# Side-chain swaps in a minibinder against a bacterial PqqD family protein

The target is a PqqD family protein from bacteria.

Target sequence: METIDTILDFLRREGRLTELAVSPSGFVFDPRSGQSYTLNPTGVFFLTQLRDGGDAATAASAAAEQFGVSCALTRGAVEGFVRQLKRVLA

Starting binder: SDEALVQSVVDFLDVIEQLSPRKVARYLPAVLRHFRIYKRIVEELKRRAPAGAAEAERYLNRAKDKIVAAVAAAGGEVTADDLGLN

This is the structural model for those sequences.
């Protein structure tokens, strides 16, 4: 199983995270593939943190604080989010 | 709902405004395909909710102007008609 840090390194080297255009409502356009997606508020938060160069552990901790939930929950959530990004962007 | 359809056109404008002129020009087929989807949404709104359609059309026209300007900046003079946006 590929680690989430390895996935993030790949997506960043390929410019995939910065190439996305994201509206405040969670609408996302990927101009390279021509696909669009909808993110919930948690997904928007994760994408913003990760686009700004934060690692997964930092994004999980920030989300726990932001949404008032446990770090264990947000660590699982950010891992799922990063794996989904690989599936739709790679 | 009619309000959700108007919001979808707002969302489209927001993402188009984030794209640099070079990205708009580079990925133009995808941008135009999406524009045509929202143009159809505005046309449907004109039939069922004219007040909302007027609002959505203003957002669509701003997106159209951005696309035209981006293509012009990348490669020369073009019009919305040249791109099939009208």
């Amino acid at each position: 199983m590929e680690t989430i840090d390895t996935i993030l390194d790949f997506l960043r080297r390929e410019g995939r995270l910065t190439e996305l255009a994201v509206s405040p409502s969670g609408f996302v356009f990927d101009p390279r593939s021509g696909q669009s997606y909808t993110l919930n508020p948690t997904g928007v938060f994760f994408l913003t943190q990760l686009r700004d160069g934060g690692d997964a552990a930092t994004a999980a901790s920030a989300a726990a604080e932001q949404f008032g939930v446990s770090c264990a929950l947000t660590r699982g959530a950010v891992e799922g989010f990063v794996r989904q990004l690989k599936r739709v962007l790679a | 709902s009619d309000e959700a359809l108007v919001q979808s056109v707002v969302d489209f404008l927001d993402v188009i405004e984030q794209l640099s002129p070079r990205k708009v020009a580079r990925y133009l087929p995808a941008v135009l395909r999406h524009f045509r989807i929202y143009k159809r949404i505005v046309e449907e709104l004109k039939r069922r909710a004219p007040a909302g359609a007027a609002e959505a059309e203003r957002y669509l026209n701003r997106a159209k102007d951005k696309i035209v300007a981006a293509v012009a900046a990348a490669g020369g003079e073009v019009t919305a008609d040249d791109l099939g946006l009208n």

All structures and changes in binding described here come from computer prediction, not from laboratory measurement.

## Q18Y

Binder Q18, in helix 1, rests against target A21 and hydrogen-bonds to the backbone of target V22. What happens with tyrosine there?

The variant ranks worse than the starting design, which remains the current lead. It has no reliable modelled pose, but a rigid ring probably cannot reproduce the glutamine's hydrogen bond.

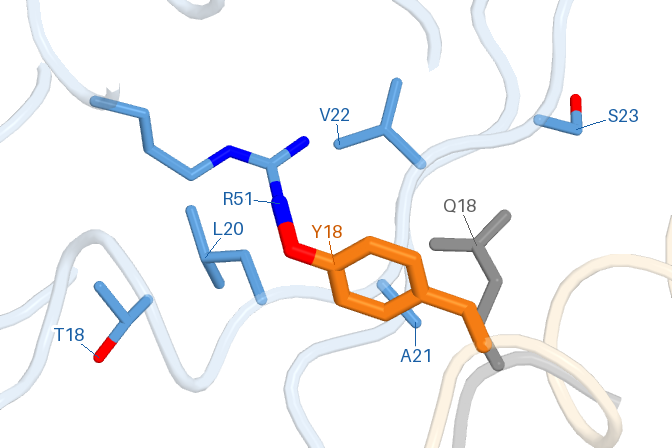
Q18Y near target A21 and V22, with the old side chain gray, the new one orange and target residues blue. The close-ups each come from a single predicted structure, whose polar contacts are dashed; the text follows the consensus of the predictions, so the two can differ.

## D11H

In helix 1, binder D11 lies against target S23 and F27 and hydrogen-bonds to S25. How does histidine compare?

Predicted affinity is far lower, and the binder cannot be placed with confidence. A compact carboxylate is a good partner for a serine hydroxyl, and the bulkier ring likely disrupts that pairing.

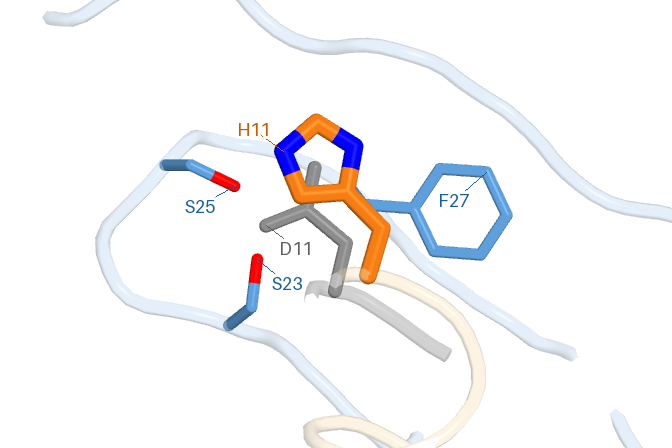
D11H beside target S23, S25 and F27.

## V15G/L19Y

Binder V15, in helix 1, touches target A21, F27 and F29, while L19, in the following loop, also meets F29. What do glycine and tyrosine do here?

The pair scores far below the current lead and leaves the pose uncertain. Glycine removes a hydrophobic side chain and tends to weaken helices, while tyrosine may crowd the site. Either could be responsible.

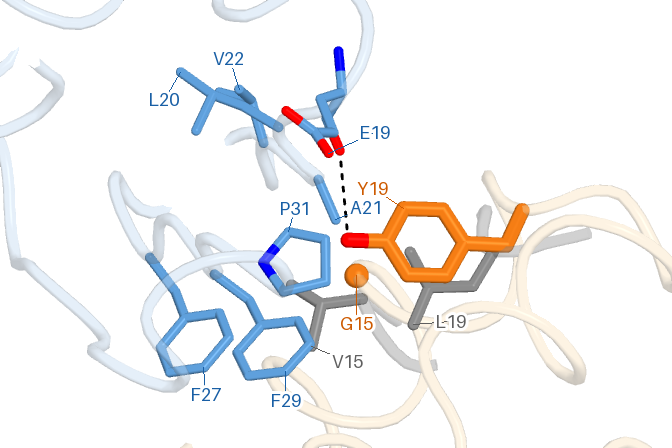
V15G/L19Y with target A21, F27 and F29.

## A4E/K23L

Binder A4, in helix 1, has no lasting contact with the target, and K23, in helix 2, leans on target E19. How does this pair of swaps fare?

Predicted affinity is higher, and the variant becomes the current lead. E4 stays off the interface and L23 still meets target E19. Binder L19 gains contact with target A21, while V31 loses target F29 and R33 loses its hydrogen bond to the target G34 backbone. A positive charge at 23 thus seems unnecessary, though neither swap can be credited alone.

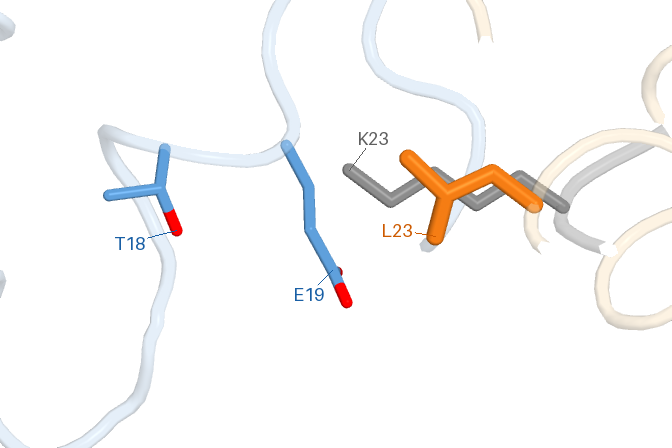
K23L next to target T18 and E19.

## V15K/Y27Q

Binder V15 sits on target A21, F27 and F29. Y27, in a binder loop, hydrogen-bonds to target E19 and also touches P31 and R32. Can lysine and glutamine take their places?

This variant ranks far worse, with no dependable pose. Burying a charge on a hydrophobic patch is a plausible cause, although losing the tyrosine ring may matter too.

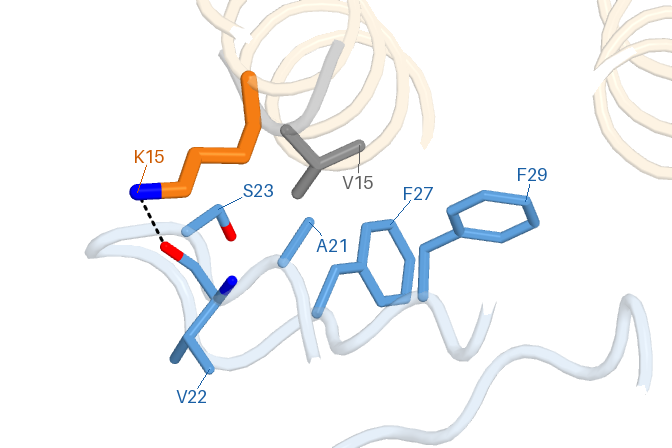
V15K near target A21, F27 and F29.

## Q18L/L19P

Binder Q18 contacts target A21 and V22, hydrogen-bonding to the latter's backbone, and L19 touches target A21 and F29. What follows from changing both?

Together the swaps are predicted to be very harmful, and no convincing pose emerges. Leucine's side chain cannot hydrogen-bond, and proline may distort the turn out of helix 1. Their effects cannot be separated.

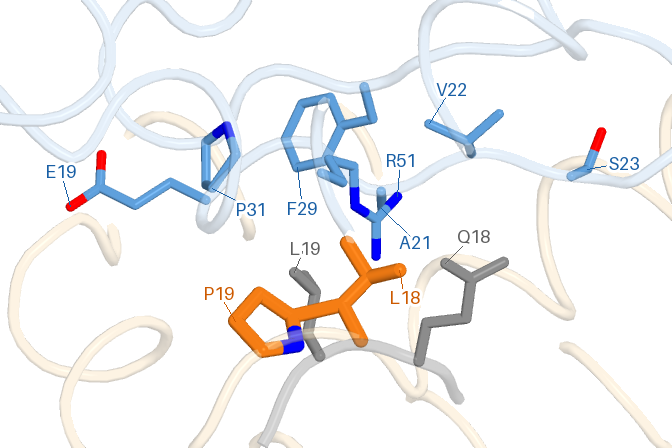
Q18L/L19P with target A21, V22 and F29.

## D11E/Y38F

Binder D11 meets target S23, S25 and F27, while Y38, in helix 3, only grazes F27. What is the effect of lengthening the acid and removing the tyrosine's hydroxyl?

The variant scores below the current lead, and its placement is uncertain. Glutamate keeps the charge but may overshoot target S25, though Y38F could also contribute.

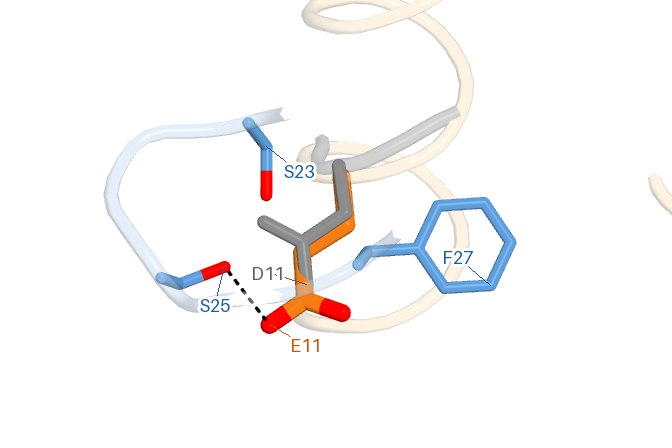
D11E beside target S23, S25 and F27.

## Y38N

Binder Y38 brushes target F27. How does a small polar asparagine do instead?

Predicted affinity is lower. N38 makes no consistent target contact, although binder H34 gains a hydrogen bond to the target G34 backbone. The tyrosine may help by supporting its helix 3 neighbours or by covering the edge of the interface.

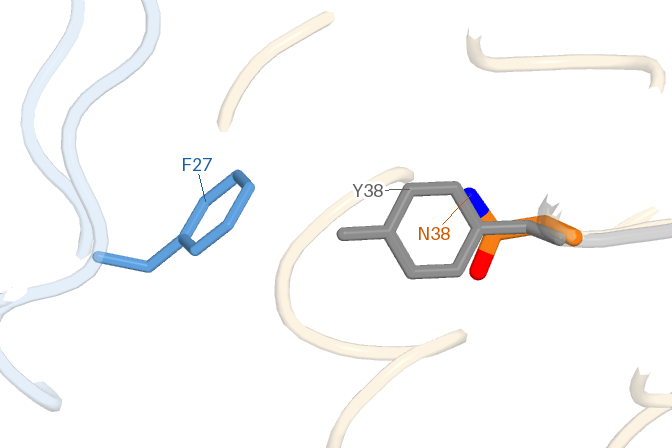
Y38N near target F27.

## H34L

Binder H34, in helix 3, lies against target F29. What does leucine make of this position?

It ranks far better, and H34L joins A4E/K23L in the current lead. L34 touches the same F29, so the gain probably reflects the quality of the contact. Leucine offers the aromatic ring a nonpolar surface without histidine's cost of burying polar atoms, and it also favors helices.

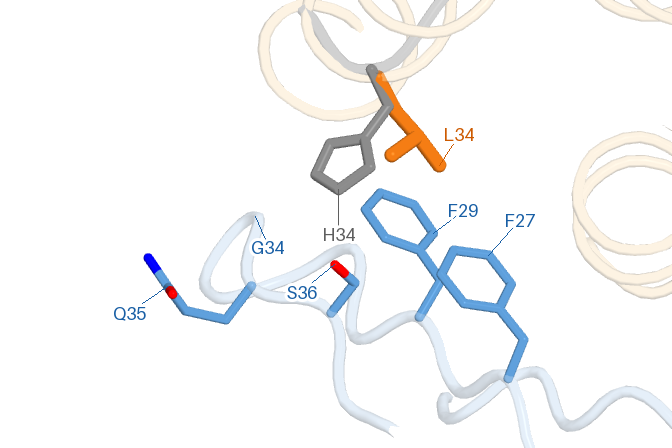
H34L with target F27, F29, G34 and S36.

## L23P/L34F

Binder L23 touches target E19, and L34 touches target F29. How do proline and phenylalanine compare with these leucines?

Predicted affinity is much lower, with no trustworthy pose. Proline may disturb helix 2, or phenylalanine may be too large beside target F29, or both.

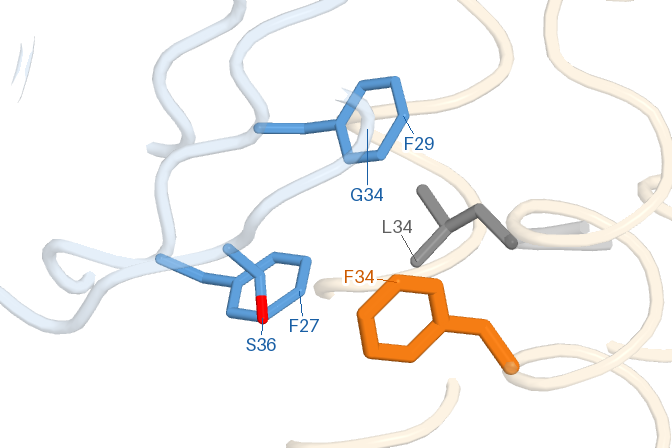
L34F with target F27, F29, G34 and S36.

## D82E

Binder D82 lies in a loop near the C-terminus and has no regular target contact. Does a longer acid matter?

The swap is predicted to be harmless, ranking about level with the current lead, and is not carried forward. E82 also stays clear of the target, so keeping the charge likely changes little.

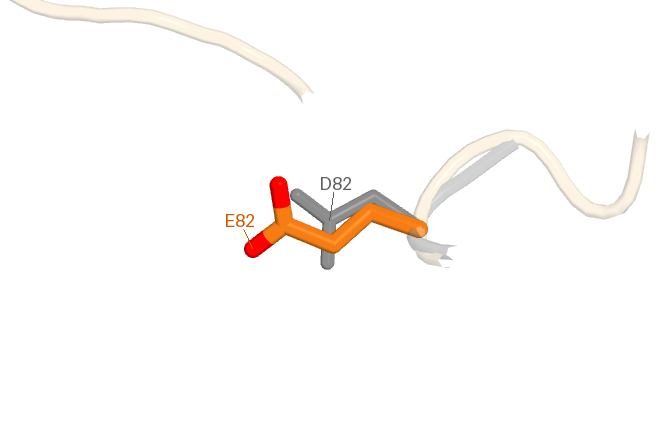
D82E, with no target residue close enough to show.

## L19A

In the current lead, binder L19 reaches target A21, F29 and P31. What happens when it shrinks to alanine?

The variant scores far below the current lead, and the pose becomes unreliable. As a lone swap, it suggests that leucine's bulk is needed to fill this hydrophobic corner.

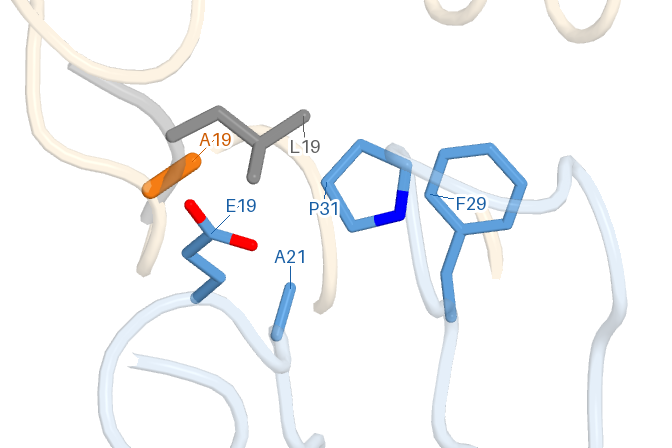
L19A near target A21, F29 and P31.

## Y38W

Binder Y38 now rests against target F27. What does tryptophan's larger ring do?

It is predicted to be strongly harmful. W38 only skims F27 despite its size. With asparagine also ranking worse, this position seems to need a particular shape, though the contacts hardly explain so large a drop.

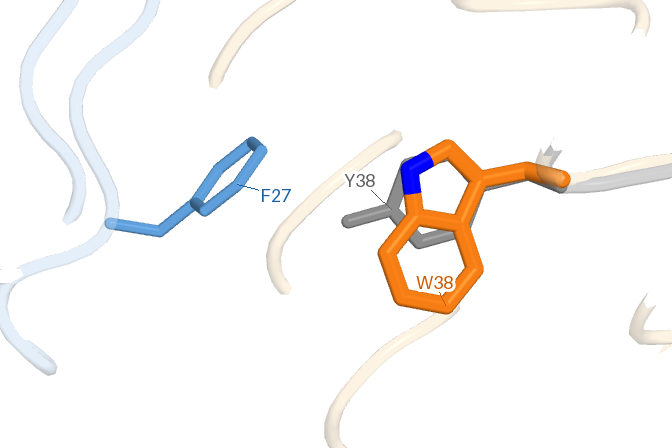
Y38W near target F27.

## L19M/L34A

Binder L19 covers target A21, F29 and P31, and L34 shares F29. Can methionine and alanine stand in?

The pair ranks far worse. M19 keeps F29 and P31 but loses A21, while A34 still touches F29. A flexible chain and a lone methyl group probably cover the patch less snugly, but the cost cannot be assigned to either.

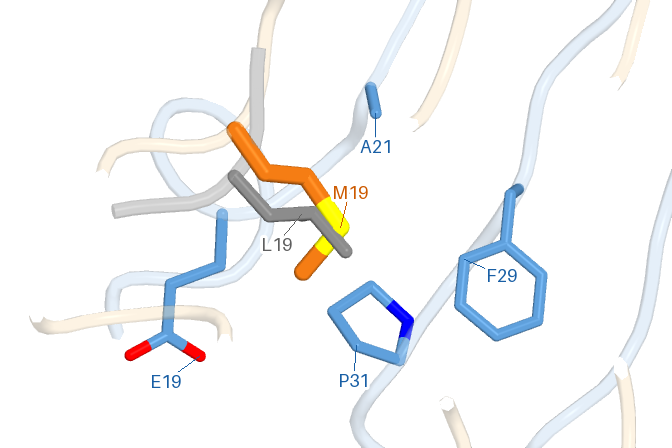
L19M with target A21, F29 and P31.

## V6Y/L45F

Neither binder V6, in helix 1, nor L45, in helix 3, keeps up a target contact. What comes of making both aromatic?

The pair is predicted to be helpful and enters the current lead. Neither new ring settles on the target. Elsewhere, binder Q7 gains contact with target S25, D11 hydrogen-bonds to target S23, and F12 meets target F27. Binder V15 loses a contact with target S23, and L19 loses target A21. One or both swaps may act indirectly, by adjusting how helix 1 sits.

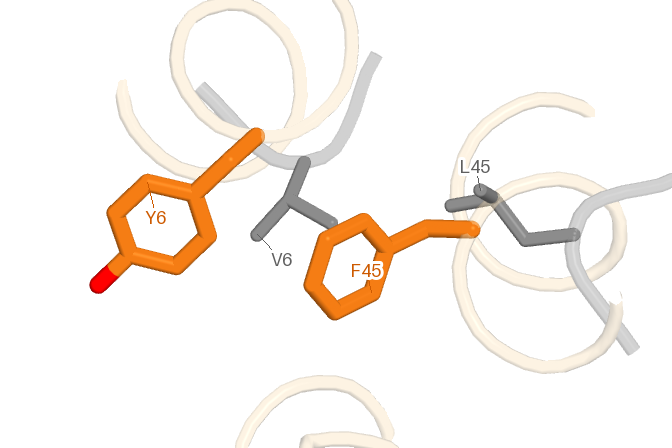
V6Y/L45F, with no target residue near enough to draw.

## V9I/R62E

Binder V9, in helix 1, and R62, in helix 4, both lack persistent target contacts. How do an extra methyl group and a reversed charge play out?

Predicted affinity is lower, so the current lead stands. Both positions remain off the interface, and binder Q7 loses target S25. The contacts say little about why, though internal packing or charge balance may have shifted.

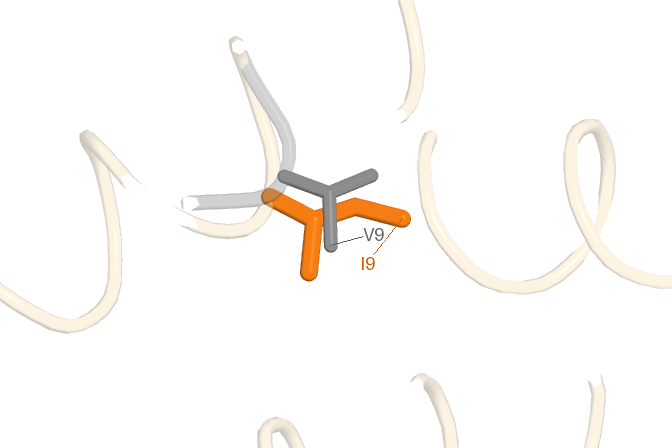
V9I, with no target residue within drawing range.

## The final design

The best design carries A4E/V6Y/K23L/H34L/L45F. It ranks far better than the start, and its interface is predicted with confidence.

Final sequence: SDEELYQSVVDFLDVIEQLSPRLVARYLPAVLRLFRIYKRIVEEFKRRAPAGAAEAERYLNRAKDKIVAAVAAAGGEVTADDLGLN

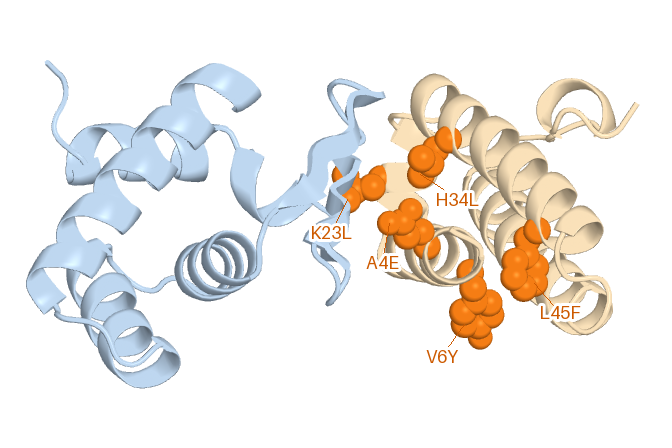
The final complex, with the target pale blue, the binder pale orange and side chains that differ from the start as orange spheres.

## What this target wants

The predictions favor close-fitting nonpolar side chains over target A21, F27, F29 and P31. Binder V15, L19 and L34 converge on F29, with F12 against F27. The clearest single-swap evidence supports leucine over histidine at 34 and over alanine at 19.

Beside this patch, they favor specific hydrogen bonds: a short acid at binder 11 for target S23 and S25, and glutamine at 18 for the target V22 backbone. At the edges, binder L23 meets target E19 and Y27 covers target P31 and R32, though neither is tested alone. Tyrosine is preferred at binder 38, even without a firm contact in the final model.

The predictions argue against histidine at binder 11, tyrosine at 18, and asparagine or tryptophan at 38. Glycine or lysine at 15, proline at 19 or 23, and phenylalanine or alanine at 34 also look risky, although each appears only alongside another swap. Positions away from the interface deserve attention too, since swaps there can move predicted affinity in either direction.